User: The target is a bacterial BFN domain-containing protein.

Target sequence: MKVKMKVQAIALDPVSNSPVMLLKEEEGERTLPIWIGLLEATAIATRLENIQFSRPMTHDLLINILDQLGIKIPRIEVCDLRDNTYYALITLDIDGREVKIDARPSDAVAIALRTGAEIWVHEEVLEKSKLLEEEEKKGEIHTESAEQDQDKEKLKELLEKLDPSAISKYKM

Starting minibinder: SLSKKELREIFMKAVDKIIEFHLDQAENGYYADFSKQELAEFIKALIRAMAKTFFGDEDSEEFQEIMEEVEEAIIERLEERFGQ

Computed backbone of the complex, before any changes:
Amino acid sequence: MKVKMKVQAIALDPVSNSPVMLLKEEEGERTLPIWIGLLEATAIATRLENIQFSRPMTHDLLINILDQLGIKIPRIEVCDLRDNTYYALITLDIDGREVKIDARPSDAVAIALRTGAEIWVHEEVLEKSKLLEEEEKKGEIHTESAEQDQDKEKLKELLEKLDPSAISKYKM
Amino acid sequence: SLSKKELREIFMKAVDKIIEFHLDQAENGYYADFSKQELAEFIKALIRAMAKTFFGDEDSEEFQEIMEEVEEAIIERLEERFGQ
């Protein structure tokens, strides 16, 4: 079972200093936070902020190649979560035949934002992500430093702000 | 619960690391085709996107002050690294 989602925002995780891509269910209240790399987050952010460059970047080049070959990208899917790693598939449509390509969710989303491809998330990924979040809240009891404690407090606040009402500011 | 000052400090600490990361990439040959302005906008795009989530009100004076500080930091460090 799969649900259609959209990129709602990019957030900062102050504990890891890593960007978090926030996916939001289009017809529902669920969100999926995915920690991604700085380069990939920046590629996504340039599209969210409508910034254009004089030369094609890597994701633009890939899309230009596929366009020249007549290959369409109807959708991408976040399909699995294993060992805290998310997996994605990019569907290529080659004259009516579909081929699925393994990709990082960050790259799949960067491509989807540039092509208009639909973004889908498998229900089991949402379930695994929620269980992982709950386990971290229960099991995290270390206090290595005062600075780390402040970062953890902010992370807790950000996770609480994943409340649909707070996150839905982007829709308005 | 964190104060506005504490939130700003946390955010700007991460901003410093993000700027340094991208300038290290530029020094290693990434972004060779970017103008100085394009590189600054590229770095600022991520930080602006994150600030919208972190602070929530992009029309506020606080948000605009933060983004001005970010832009100044990017320009200053670009000049320090590349003599421009």

All structures and binding changes here are computed predictions, not laboratory measurements.

The first mutant has I10A in helix 1 and A49I in helix 2. Binder Ile10 rests on target Pro14, while Ala49 grazes target Ile10, Ala45 and Glu49. What happens?

Model: Predicted affinity is lower, so the start remains the running best. Ile49 packs against those three residues and target Leu48, but Ala10 has no steady contact, a loss that may outweigh the gain.

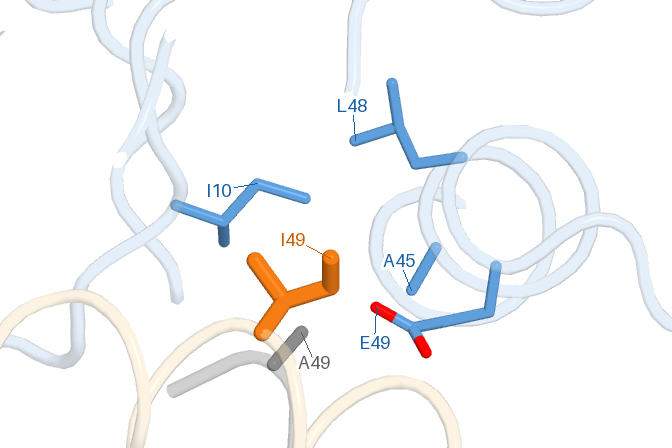
A49I, with the old side chain gray, the new one orange, and target Ile10, Ala45, Leu48 and Glu49 blue. Here and below, any dashes link polar atoms that lie close in one sampled model; only those that persist from model to model count as bonds in the text.

User: What about F42L and F54Q in helix 2? Phe42 touches target Thr42, Thr46, Phe53 and Met57; Phe54 touches target Leu12, Lys154 and Leu158.

Model: This mutant is predicted to bind better and becomes the running best. Leu42 keeps all but Thr46, and Gln54 keeps Leu158. Less bulk may help the helix settle, though neither substitution is isolated.

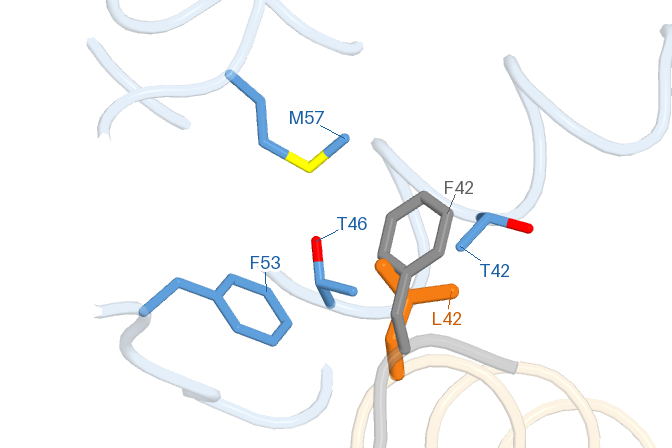
F42L beside target Thr42, Thr46, Phe53 and Met57.

User: Next are K17N in helix 1 and A49Y. Lys17 brushes target Asn17, and Ala49 still makes only glancing contact.

Model: Predicted affinity is higher, and both carry forward. Binder Asn17 hydrogen-bonds to target Asn17. Tyr49 bonds to the backbone of target Gln8 and lies against Ala9, Ile10, Leu48 and Glu49, probably filling space that alanine leaves empty.

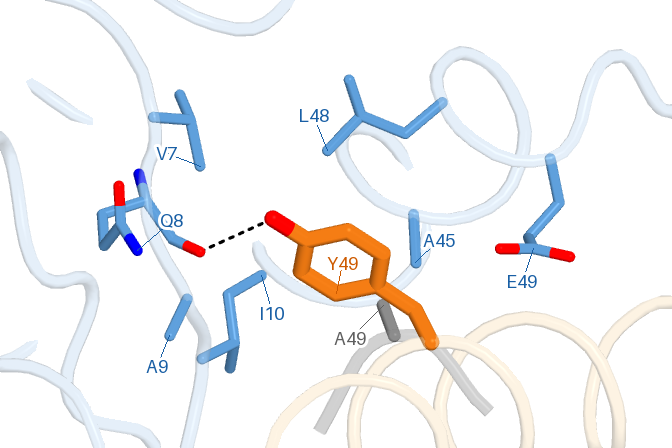
A49Y among target Gln8, Ala9, Ile10, Leu48 and Glu49.

User: And M50F and Q54W in helix 2, with loop substitution D59N? Met50 touches target Ile10 and Ala11, Gln54 meets target Leu158 and Lys161, and Asp59 has no steady partner.

Model: They are predicted to weaken binding greatly. Phe50 adds target Leu12 and Pro19, Trp54 meets target Leu12, Pro14 and Leu158, and Asn59 stays free. Two large rings may crowd this patch.

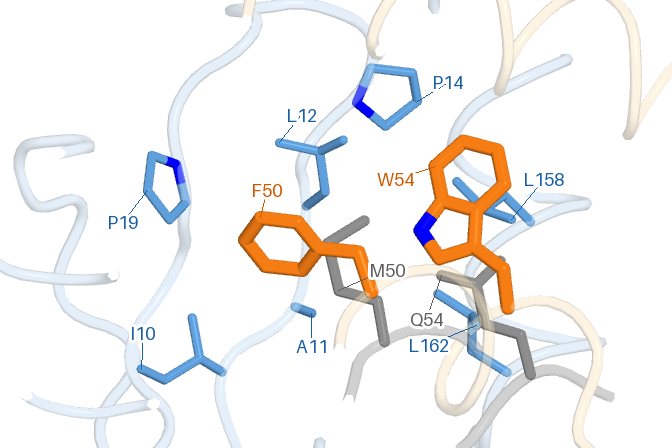
Q54W and M50F near target Ile10, Leu12, Pro14, Pro19 and Leu158.

User: Suppose M50F comes with loop substitutions Y30A and D57P instead? Tyr30 touches target Leu39; Asp57 has no lasting contact.

Model: Predicted affinity is much lower. Ala30 loses Leu39, Pro57 grazes target Lys169, and Phe50 again adds target Leu12 and Pro19. Shared by both setbacks, phenylalanine is the likeliest cause.

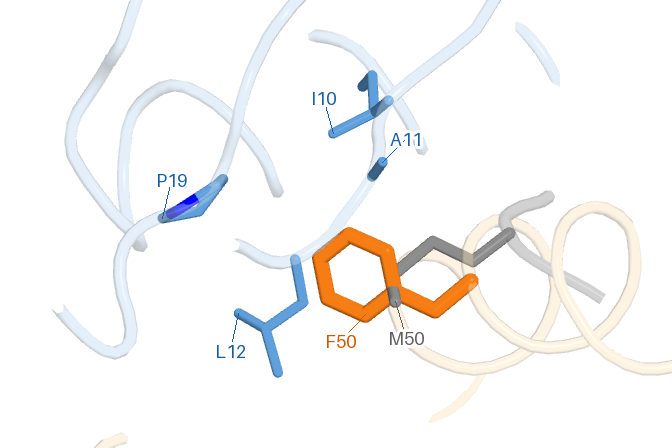
M50F beside target Ile10, Ala11, Leu12 and Pro19.

User: How do Y49S and S60E fare? Tyr49 spans target Gln8 to Ile10, Leu48 and Glu49, while binder loop residue Ser60 is unengaged.

Model: The mutant is predicted to bind worse. Glu60 finds no partner, and Ser49 only skims the site, apparently too short to replace tyrosine's packing and hydrogen bond.

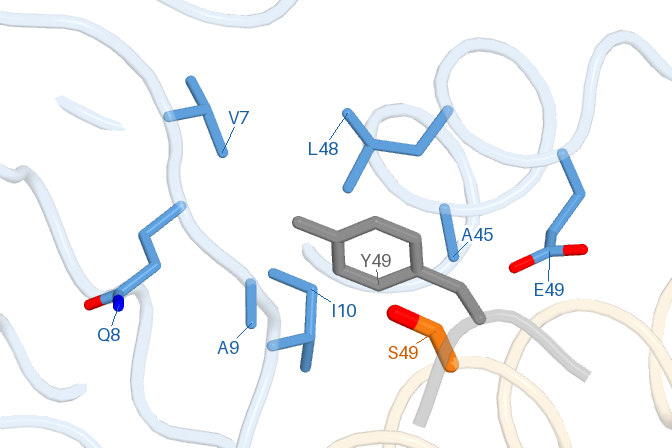
Y49S among target Gln8, Ile10, Leu48 and Glu49.

User: What if Y30A and D57P accompany F34K? Tyr30 touches target Leu39, Asp57 is free, and loop residue Phe34 leans on target Phe53 and Met57.

Model: This combination is predicted to strengthen binding and becomes the running best. Lys34 keeps both contacts, plausibly through its hydrocarbon stem, while Ala30 and Pro57 hold none. The contacts don't explain the gain, but it further implicates M50F in the earlier loss.

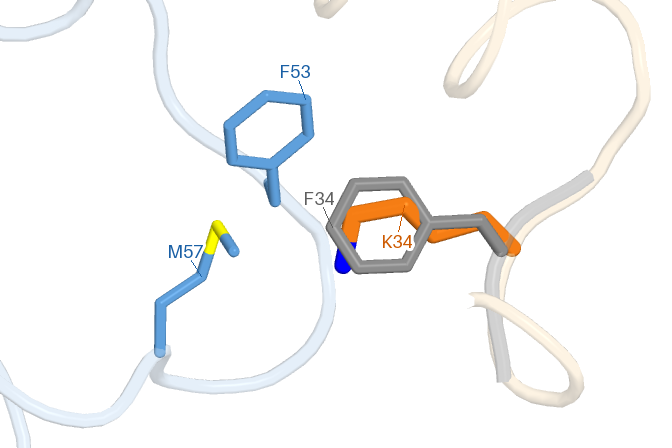
F34K beside target Phe53 and Met57.

User: Consider S1K, I10Y and E38F. Terminal Ser1 bonds through its backbone to target Glu157, and binder Ile10 touches target Lys154. Glu38, in helix 2, meets target Phe53 and hydrogen-bonds to Ser54.

Model: Predicted affinity is far lower. Tyr10 gains packing and a bond to target Leu12's backbone, but Lys1 hardly reaches Glu157, and Phe38 keeps only Phe53. Losing the Ser54 bonds may be costly.

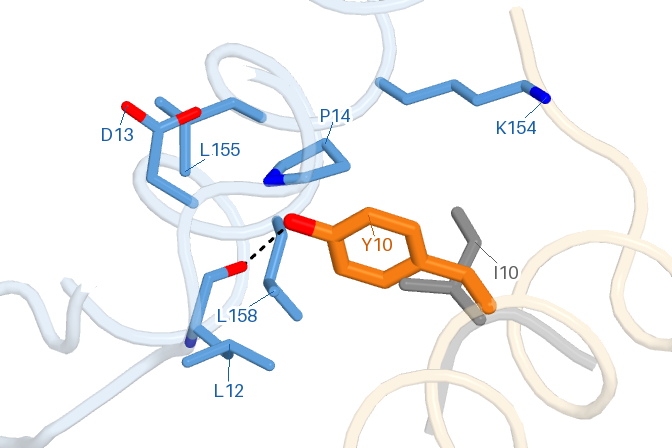
I10Y near target Leu12, Pro14, Lys154 and Leu158.

User: And S1R with Y49I, replacing the residues bonded to target Glu157 and Gln8?

Model: The pair is predicted to weaken binding. Arg1 makes no stable contact. Ile49 packs against target Ile10, Ala45, Leu48 and Glu49 but misses Gln8 and Ala9, suggesting that hydrophobic bulk cannot replace tyrosine's reach.

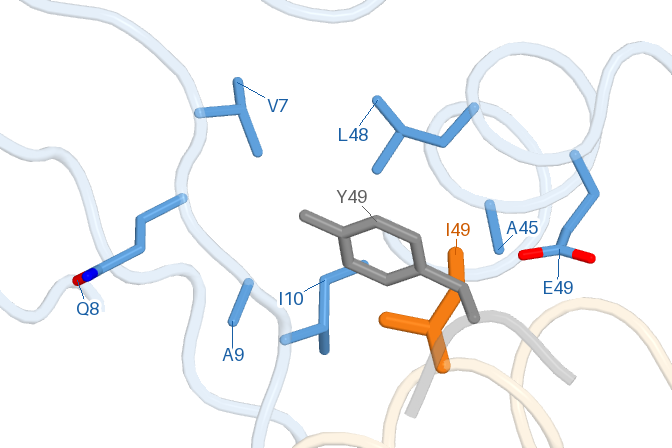
Y49I among target Gln8, Ile10, Ala45, Leu48 and Glu49.

User: What of K34M and A45N? Lys34 touches target Phe53 and Met57; binder Ala45, in helix 2, sits against target Ala45 and Thr46.

Model: This mutant is predicted to bind much worse. Met34 keeps only Phe53, and Asn45 shifts to target Ile51. A larger, polar residue may fit poorly where the helices approach closely.

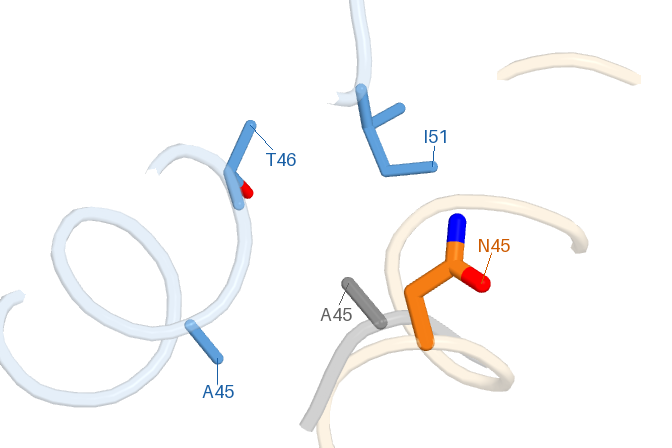
A45N beside target Ala45, Thr46 and Ile51.

User: Next come I10R and I18L in helix 1, plus Y49N. Binder Ile10 touches target Lys154, Ile18 grazes target Leu38, and Tyr49 bonds to target Gln8.

Model: Predicted affinity is sharply lower. Arg10 forms a salt bridge with target Asp151, Leu18 packs against Leu38, and Asn49 bonds to target Glu49 and the Ile10 backbone. These links probably cannot repay the lost aromatic packing.

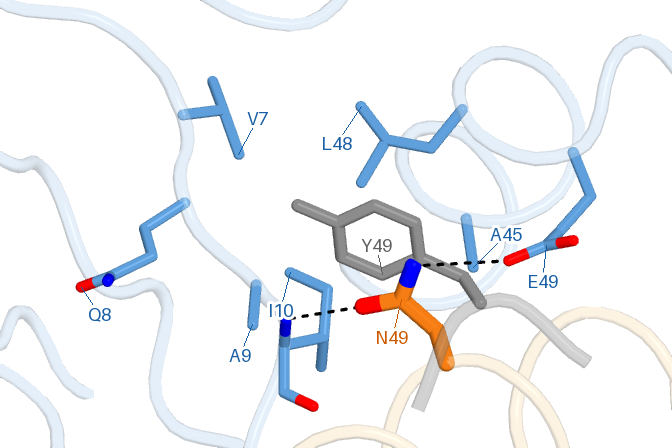
Y49N among target Gln8, Ile10, Leu48 and Glu49.

User: How about F21I, E38T and Y49H? Phe21, in helix 1, covers target Leu38 and Leu39; Glu38 and Tyr49 bond to target Ser54 and Gln8.

Model: Together they are predicted to weaken binding greatly. Ile21 loses Leu39, Thr38 loses Ser54, and His49 bonds to target Ile10 and Glu49 instead of Gln8. Each replacement may simply be too short.

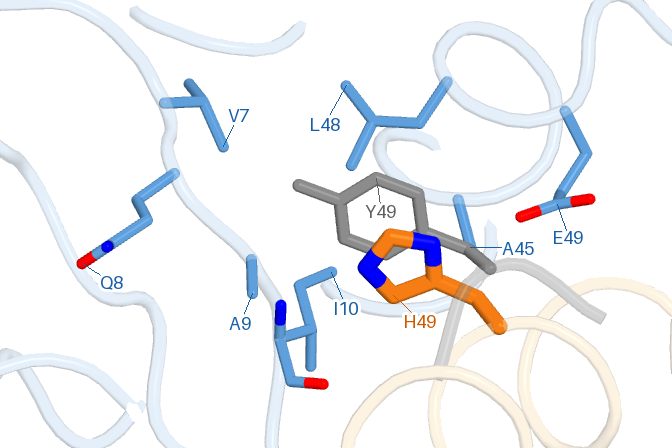
Y49H among target Gln8, Ile10, Leu48 and Glu49.

User: And L7K, D33H and E41I? Leu7, in helix 1, touches target Lys161. Loop residue Asp33 skims target Ser54 and Arg55, and Glu41, in helix 2, skims target Ile51.

Model: The mutant is predicted to bind worse. Ile41 packs against target Ile51 and Phe53, and His33 brushes Arg55, but Lys7 scarcely meets Lys161, perhaps because like charges repel.

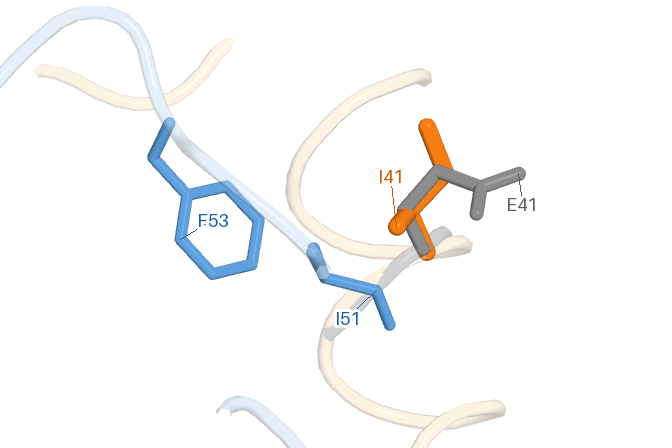
E41I beside target Ile51 and Phe53.

User: What do I10A and H22R do? Binder Ile10 touches target Lys154, while His22, in helix 1, packs against and hydrogen-bonds to target Thr42.

Model: Predicted affinity is much lower. Arg22 keeps both interactions, Ala10 only grazes target Pro14 and Lys154, and binder Leu7 and Asn17 lose their partners. Helix 1 may sit less snugly.

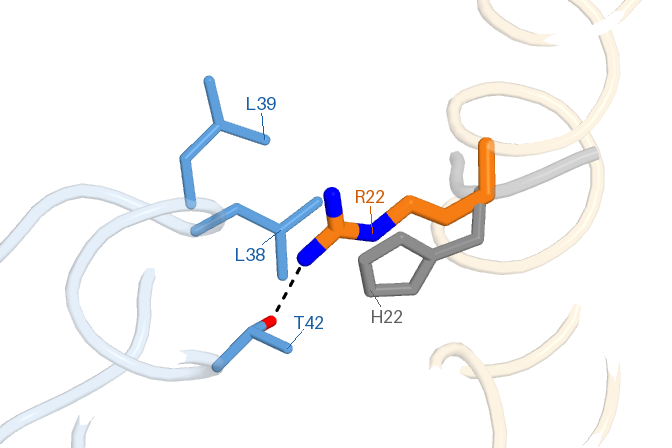
H22R near target Leu38, Leu39 and Thr42.

User: Take L7E with Y31F. Leu7 rests on target Lys161, and loop residue Tyr31 brushes target Leu39.

Model: These are predicted to weaken binding, although Glu7 forms a salt bridge with Lys161 and Phe31 packs against Leu39. Packing lost elsewhere, at target Thr42, Ala45 and Met57, may offset that.

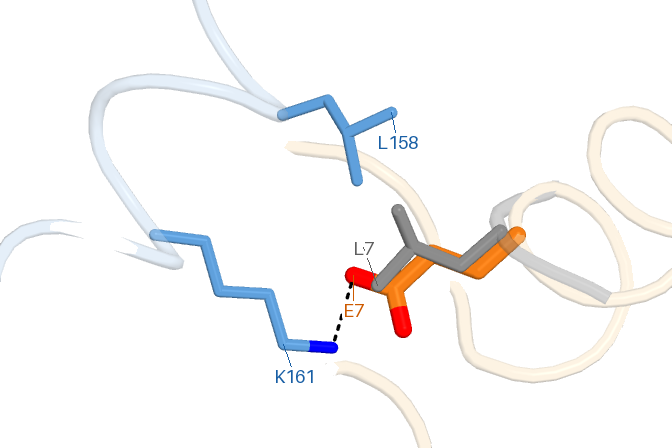
L7E beside target Leu158 and Lys161.

User: What about L7F, L42M and A45V? Leu7 touches target Lys161; Leu42 meets target Thr42, Phe53 and Met57; binder Ala45 meets target Ala45 and Thr46.

Model: Predicted affinity is lower. Phe7 adds target Leu158, Val45 trades Thr46 for target Glu49 and Ile51, and Met42 keeps only Phe53. The fit along helix 2 may suffer.

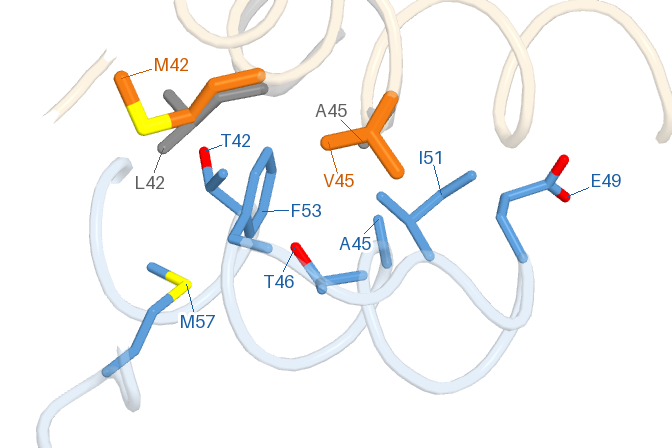
A45V and L42M near target Thr42, Ala45, Ile51, Phe53 and Met57.

User: And S1V, M50I and K52N? Ser1 bonds to target Glu157, Met50 now grazes target Ile10 and Leu12, and Lys52, in helix 2, salt-bridges target Glu49.

Model: This mutant is predicted to bind far worse. Ile50 packs against target Ile10, Ala11 and Leu12, but Val1 hardly reaches Glu157 and Asn52 disengages. The lost salt bridge is a plausible cause.

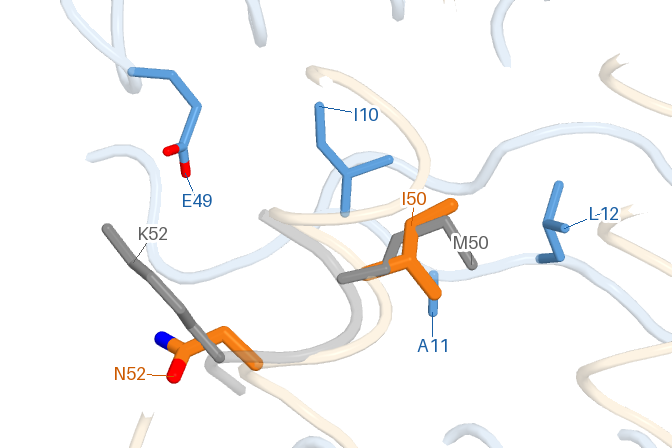
M50I and K52N near target Ile10, Ala11, Leu12 and Glu49.

User: Which design is best overall?

Model: The one carrying K17N, Y30A, F34K, F42L, A49Y, F54Q and D57P. It is predicted to bind far better than the start, with a confidently modelled interface.

Final sequence: SLSKKELREIFMKAVDNIIEFHLDQAENGAYADKSKQELAELIKALIRYMAKTQFGPEDSEEFQEIMEEVEEAIIERLEERFGQ

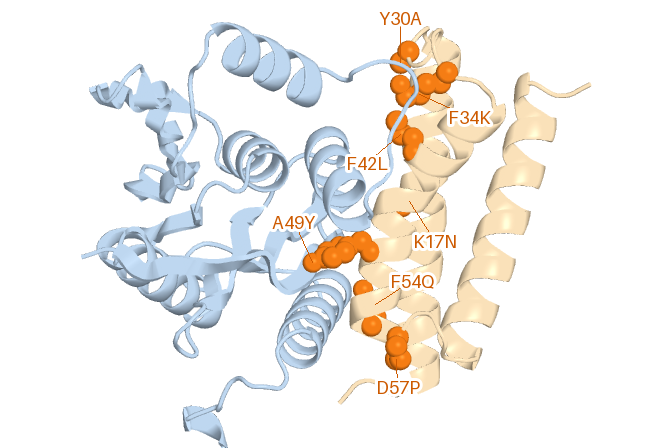
The final complex, with the target pale blue, the binder pale orange and changed side chains as orange spheres.

User: What does this target want from a binder?

Model: Because substitutions come in groups, individual roles are inferred. In binder helix 2, the predictions favor tyrosine at 49, combining aromatic packing with a bond to target Gln8's backbone. They also favor leucines at 42 and 46, a small alanine at 45, Glu38 bonding to target Ser54, and positive Arg48 and Lys52 beside target Glu49.

Elsewhere, they favor hydrophobic Leu7, Ile10 and Phe21 on the binder, Asn17 and His22 for hydrogen bonds, and Lys34 against target Phe53 and Met57. They argue against shorter residues at 49, phenylalanine at 50, larger residues at 45, charge at 7, and giving up the polar links at 38 and 52 for extra packing elsewhere.